Side-chain changes in a minibinder against a DUF6265 domain

The site on this DUF6265 domain-containing protein from Gammaproteobacteria mixes exposed hydrophobic side chains with acidic and basic ones, spread over strands and loops. A binder must cover the nonpolar surface while leaving the nearby charges a partner or access to water. Here the binder is a helical chain of 79 residues. All structures and binding outcomes below are predicted, and none is measured.

Target: MIRKLAGLFLLTPFLSARADIADLRWMAGCWSQDGRESGSVEQWTAPAGGTILGMSRIVSGGKTVAFEFLRIVEEEDGWIRLVASPSGQETARFKLVSMSTNEVIFENPDHDFPQRIIYRLDSDSNLVGRIEREVNGTERTADFPMTRTKCGSEDESE

Starting binder: MRRRRFDPDREYESFSELVDAFFEDPTADPAELFRAVGRVYDRMRESGEPIPPGFYYLILAMAARYPPEADEFLRRRGR

Predicted starting complex, target first:
């Protein structure tokens, strides 16, 4: 019998195998939205108190034209959820359905669009947000690549 | 379903039809597509209907593909 098998798999939870909001620490930081006007950003806090807080902002023509407040929260029913509150629009809630070392998937199949929100860290400096809609087995996707910046220093974008 | 063709002269009634057009018709005129999105948004605002968060995400996706048209659209509506 392999030594790791006896204590880890059958009787105690494997520490790093469980879905835990703390395992989303890789999202934390300040991110410049690639290909958008300077000041178009996404920011995420480190996990604390069962929550991660986030925000996004789009700047166009020198003005903020849209923003979004986001939370990732452990809720009383045992689910981890992304709660998205875009400016001027209804709040939407998505369940965490998959998590790996560098990717997280949130789903709400009852939404018209999007039904999935995905974050993937492609490298230490590259985060990709993705939204998806699936209709009758056909997926429609859009990617939003972002580059890590120092918080409070949007001038580091290209 | 296969590709959906965007028709700028059609009165679109639902947001989801425009999502389909955006993803399925790469030949859609971007300015016309943004105008159609704006018309549906304005109808919902005028009727007092809640605006689903899908509008934000569709605009974000369209802006990634059509930056100049997105900038024009957002300037007119983000005041």
């Amino acid at each position: 019998m392999i030594r790791k098998l006896a204590g880890l798999f059958l009787l105690t939870p494997f520490l790093s195998a469980r879905a835990d909001i703390a395992d989303l620490r890789w999202m934390a930081g300040c991110w410049s939205q690639d290909g958008r006007e300077s000041g178009s950003v996404e920011q995420w806090t480190a996990p604390a108190g069962g929550t991660i807080l986030g925000m996004s902002r789009i700047v166009s023509g020198g003005k903020t034209v849209a923003f979004e407040f986001l939370r990732i929260v452990e809720e009383e029913d045992g689910w981890i959820r992304l709660v998205a509150s875009p400016s001027g629009q209804e709040t939407a809630r998505f369940k965490l359905v998959s998590m790996s070392t560098n990717e997280v998937i949130f789903e709400n199949p009852d939404h018209d669009f999007p039904q999935r929100i995905i974050y993937r860290l492609d490298s230490d400096s590259n985060l990709v947000g993705r939204i998806e809609r699936e209709v009758n087995g056909t997926e429609r996707t859009a990617d939003f690549p972002m580059t890590r910046t120092k918080c409070g220093s949007e001038d580091e974008s290209e | 379903m296969r590709r959906r063709r965007f028709d700028p002269d059609r009165e679109y009634e639902s947001f989801s039809e425009l999502v389909d057009a955006f993803f399925e018709d790469p030949t859609a005129d971007p300015a016309e597509l943004f105008r159609a999105v704006g018309r549906v948004y304005d109808r919902m605002r005028e009727s007092g209907e809640p605006i689903p968060p899908g509008f934000y995400y569709l605009i974000l996706a369209m802006a990634a593909r059509y930056p100049p048209e997105a900038d024009e659209f957002l300037r007119r509506r983000g005041r």

Residues belong to the binder unless marked as the target's. The starting design is the first running best.

(1) F55L+Y57Q changes two aromatics in helix 3. F55 rests against target Q89, while Y57 hydrogen-bonds to target E68 and contacts target F113, P114, I117 and I131. Given these changes, the binder is predicted to bind far worse. No reliable pose emerges, so any explanation is tentative, but glutamine probably cannot replace the tyrosine ring on this hydrophobic patch.

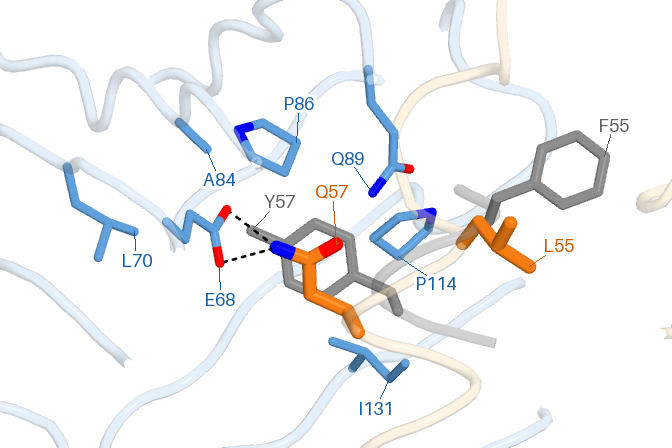
Y57Q and F55L near target E68, Q89, P114 and I131, with old side chains gray, new ones orange and target residues blue. These views use one predicted model apiece and draw its polar contacts as dashes; a bond that most other predictions lack is treated as absent in the text.

(2) In P52T+L60S, the original proline only grazes target Q89, and the leucine lies against target I58 and F144, with a backbone hydrogen bond to target R36. The variant is predicted to bind worse than the running best. T52 remains peripheral and S60 keeps only target F144, suggesting that serine is too small and polar to span the two hydrophobic residues.

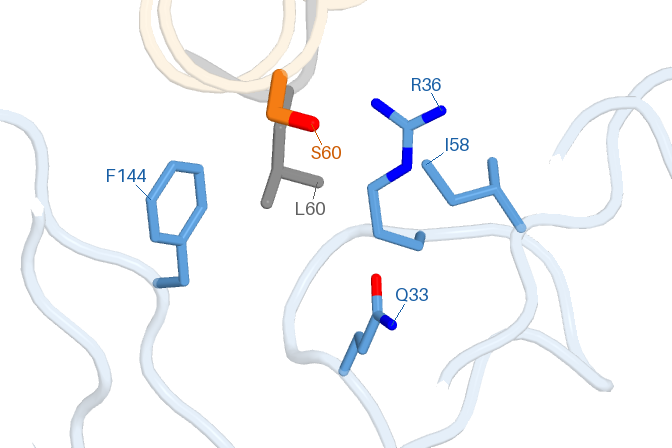
L60S with target R36, I58 and F144.

(3) F15D+A61L replaces a phenylalanine with no steady target contact and an alanine that brushes target I131, A142 and F144. The pair greatly weakens the predicted interaction, and the binder finds no dependable pose. Leucine may crowd the interface, or aspartate may destabilize helix 1.

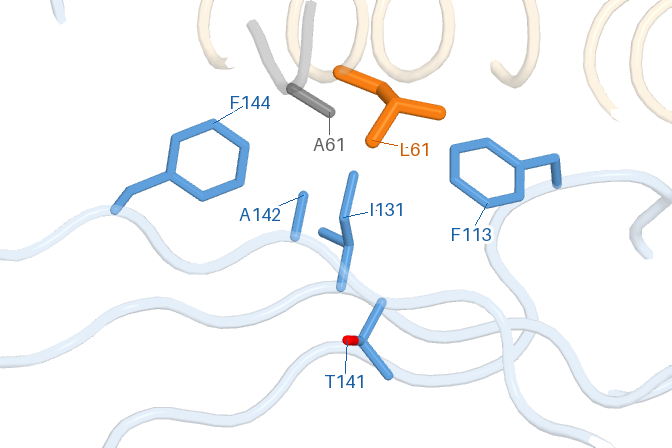
A61L with target F113, I131, A142 and F144.

(4) F23D+G54T alters a ring lying against target F113, R140 and T141, and a glycine just within reach of target F113 and P114. With both changes, the binder is expected to bind worse. D23 forms a salt bridge with target R140, and T54 meets target D112 and F113. However, E24 loses its own bridge to that arginine and V19 leaves target F113, so the new ion pair probably fails to repay the lost packing.

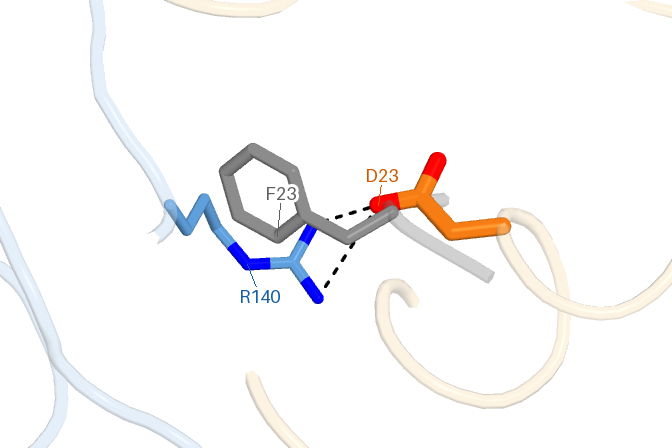
F23D with target R140, the old binder overlaid on the new pose.

(5) Y12H+F23Y changes a loop residue with no stable target contact and the same ring beside target F113, R140 and T141. The variant is a better predicted binder and becomes the running best. Y23 keeps all three contacts and adds a hydrogen bond to the backbone of target T141. That bond is a plausible source of the gain, although H12, still off the interface, could contribute indirectly.

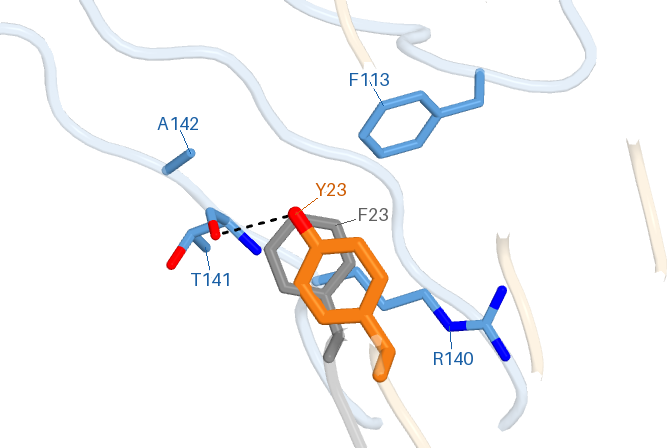
F23Y with target F113, R140 and T141.

(6) Y41K+Y56H replaces two tyrosines. Y41 touches target Q89; Y56 hydrogen-bonds to target S56, contacts target E68 and P86, and makes a backbone hydrogen bond to target Q89. The changes strengthen the modelled interaction and are both carried forward. K41 still touches target Q89, and H56 switches its side-chain hydrogen bond to target E68 while keeping its other contacts. Histidine may suit this acidic neighbor, but its effect cannot be separated from that of lysine.

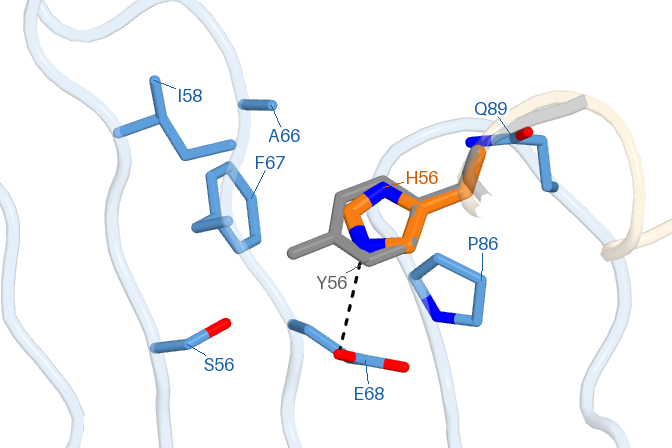
Y56H with target S56, E68, P86 and Q89.

(7) L60K+A63K puts lysines in place of the leucine on target I58 and F144 and an alanine at the edge of target R36. So changed, the binder is predicted to bind worse. K60 retains both hydrophobic partners, but K63 presses against target I58 and R36, bringing like charges together, and Y57 loses its packing against target E68. Repulsion and a charge on a nonpolar patch are both plausible costs.

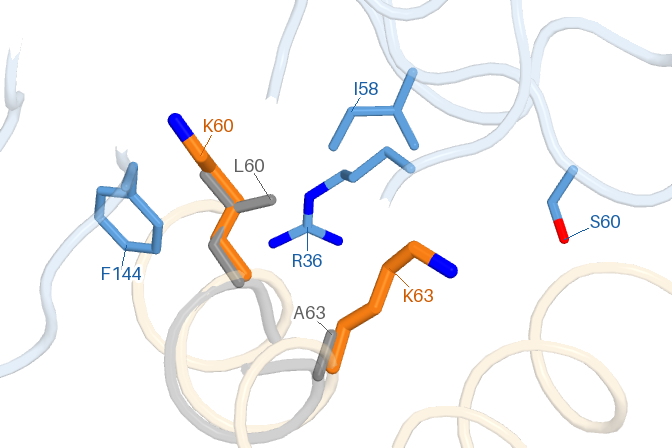
L60K and A63K with target R36, I58 and F144.

(8) Y23F+I51A removes the hydroxyl that bonds to target T141 and shortens an isoleucine resting on target Q89. Predicted binding is worse than for the running best. A51 keeps the backbone-to-backbone hydrogen bond with target E90 but loses target Q89. F23 loses target T141, and D20 trades its salt bridge with target R140 for one with target R133. Either lost contact could explain the decline.

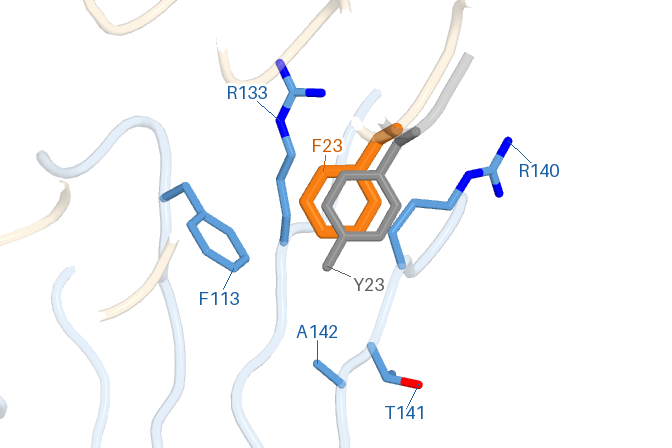
Y23F with target F113, R133, R140 and T141.

(9) P53F+L74W enlarges a proline touching target P86, E90 and A92 and a leucine touching target V65. Together they strengthen the predicted interaction, and this variant becomes the running best. F53 additionally reaches target A84, F94, H111 and P114, while W74 extends to target I58 and S60. Broader burial of nonpolar surface probably helps, though the share due to each ring is unknown.

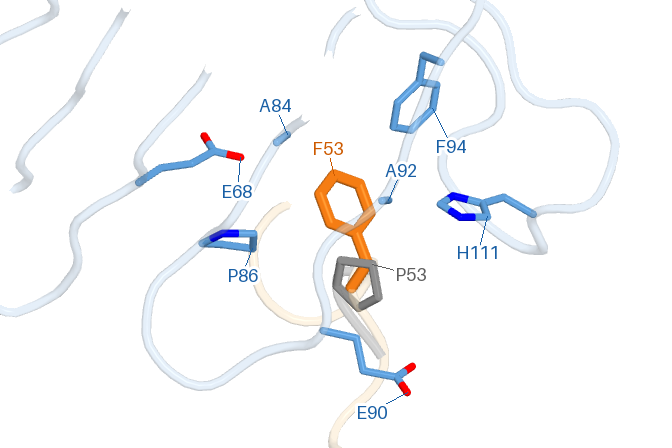
P53F with target A84, P86, A92, F94 and H111.

(10) I51N+H56Y changes the isoleucine on target Q89 and the histidine, which now lies against target E68 and P86 without the side-chain hydrogen bond. The binder is expected to bind about as well as before, and the running best stands. N51 preserves the contact with target Q89 and the backbone bond to target E90. Y56 regains target S56 and also touches target F67. Both positions appear tolerant, unless opposing effects cancel.

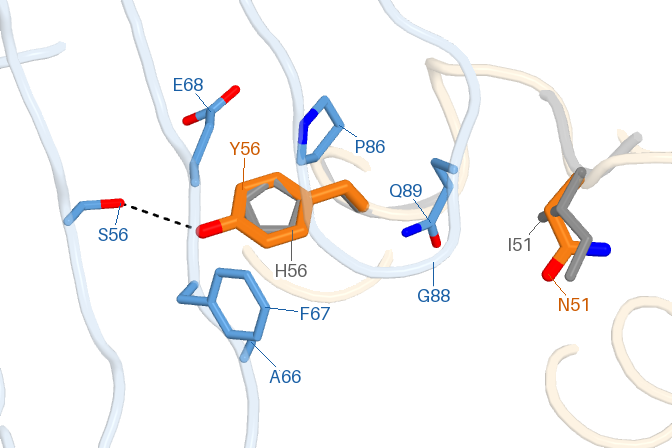
H56Y and I51N with target S56, F67, E68, P86 and Q89.

(11) Y23R+F53W replaces the tyrosine bonded to target T141 and the phenylalanine seated among target A84, P86, A92 and F94. This variant is a far worse predicted binder than the running best. R23 sits close to the like charge of target R133, and both D20 and E24 lose their bridges to target R140. W53 gains target F113 but leaves target A84 and P86. Repulsion and a poorly fitting larger ring may both contribute.

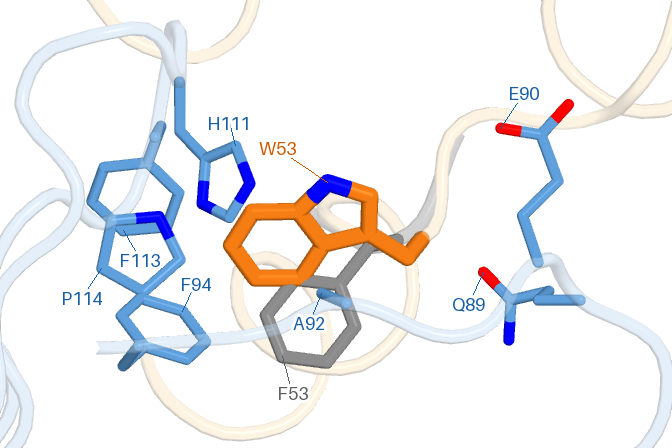
F53W with target A92, F94, H111, F113 and P114.

(12) Y57I+A61L changes the tyrosine that bonds to target E68 and covers target P114 and I131, along with the alanine skimming target I131, A142 and F144. The modelled interaction is much weaker. I57 retains hydrophobic contacts but loses target E68. L61 fits closely against the alanine's neighbors and target F113, while Y23 loses its packing against target T141. The missing hydrogen bond may matter, or leucine may wedge the helices out of place, consistent with variant 3.

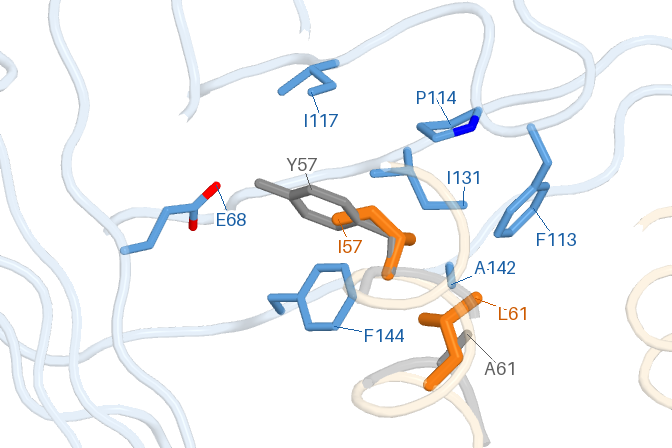
Y57I and A61L with target E68, F113, P114, I131 and F144.

(13) In F55M+L58Y, the original F55 lies against target Q89 and L58 only grazes target F113. Given this pair, the binder is expected to bind worse. M55 has little contact with target Q89. Y58 settles on target F113, but F15 and V19 both lose that ring, and F15 also loses target D112. The tyrosine appears to displace helix 1 contacts.

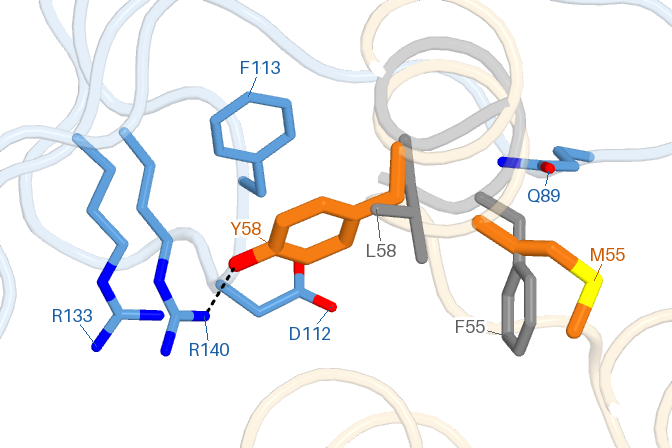
L58Y and F55M with target Q89, D112 and F113.

(14) Y23F+F53S again removes the hydroxyl bonded to target T141, along with the ring spanning target A84, P86, A92 and F94. The variant is predicted to bind about as well as the running best, and is not carried forward. F23 shifts toward target R133, which pairs with D20 and E24. S53 touches target P86 and hydrogen-bonds to target H111. These polar contacts may compensate, so neither the hydroxyl nor the ring at 53 appears essential. By inference, I51A may have mattered in variant 8, and L74W in variant 9.

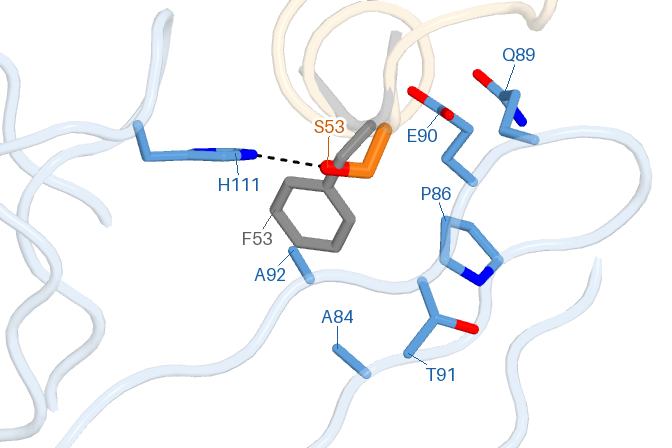
F53S with target A84, P86, A92 and H111.

(15) Y23D+E24Y replaces the tyrosine on target F113, R140 and T141 and the glutamate paired with target R140. The changes weaken the predicted interaction. D23 and D20 form salt bridges with target R133, and Y24 leans on target R140, but position 23 loses target F113 and T141. As in variant 4, an ion pair seems a poor substitute for an aromatic ring here.

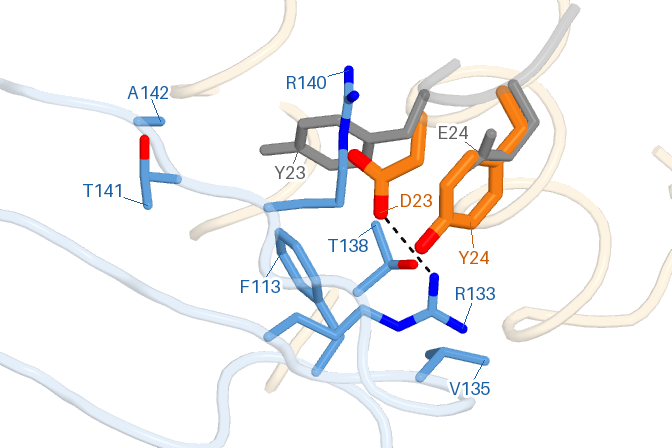
Y23D and E24Y with target F113, R133, R140 and T141.

(16) P52N+L58Y changes a proline at the fringe of target Q89 and E90 and the leucine brushing target F113. The binder is expected to bind far worse. N52 contacts target E90, and Y58 covers target F113 and hydrogen-bonds to target R133. F15 and V19 again lose target F113, supporting displacement as the cause. The contacts do not explain why the decline exceeds that of variant 13, though losing proline may loosen the loop.

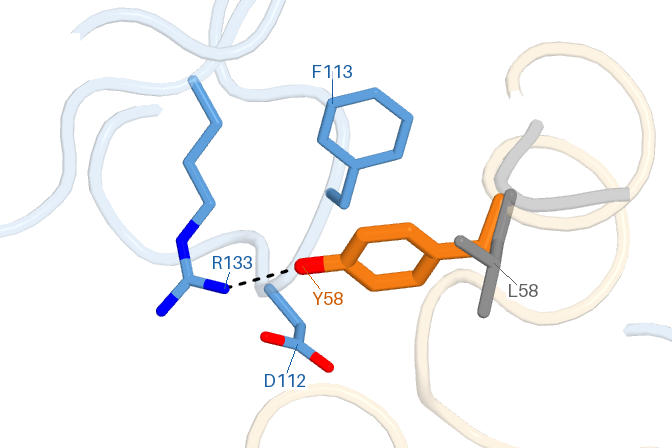
L58Y with target D112, F113 and R133.

The best design overall is variant 9, carrying Y12H+F23Y+Y41K+P53F+Y56H+L74W. It is predicted to bind far better than the start, with a confidently modelled interface.

Final binder: MRRRRFDPDREHESFSELVDAFYEDPTADPAELFRAVGRVKDRMRESGEPIPFGFHYLILAMAARYPPEADEFWRRRGR

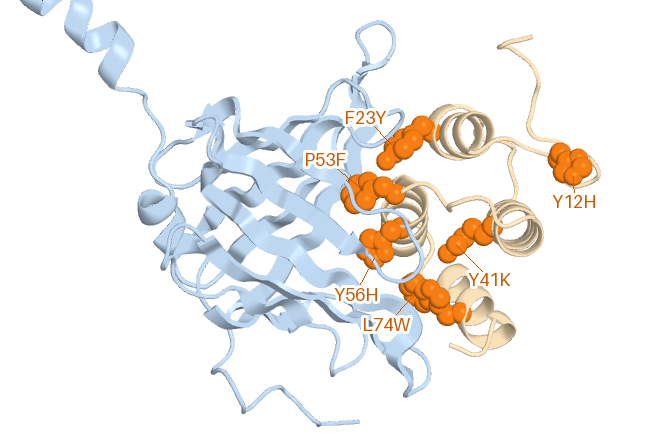
The final complex, with the target pale blue, the binder pale orange and the side chains that differ from the start as orange spheres.

Because every variant changes two residues, preferences at single positions are inferences. On helix 1, the predictions favor an aromatic at 23, with F15 and V19 joining it around target F113 and acids at 20 and 24 facing the target's arginines. On helix 3, they favor Y57, which combines a hydrogen bond to target E68 with hydrophobic cover, F55 against target Q89, and L60 across target I58 and F144. The backbone at 51 pairs with target E90, and W74 covers target I58 and V65. Position 53 accepts phenylalanine or serine, and 56 histidine or tyrosine. The predictions disfavor a charge at 23, positive residues beside target R36 or R133, and added bulk at 58 or 61, where new contacts tend to come at the expense of existing ones.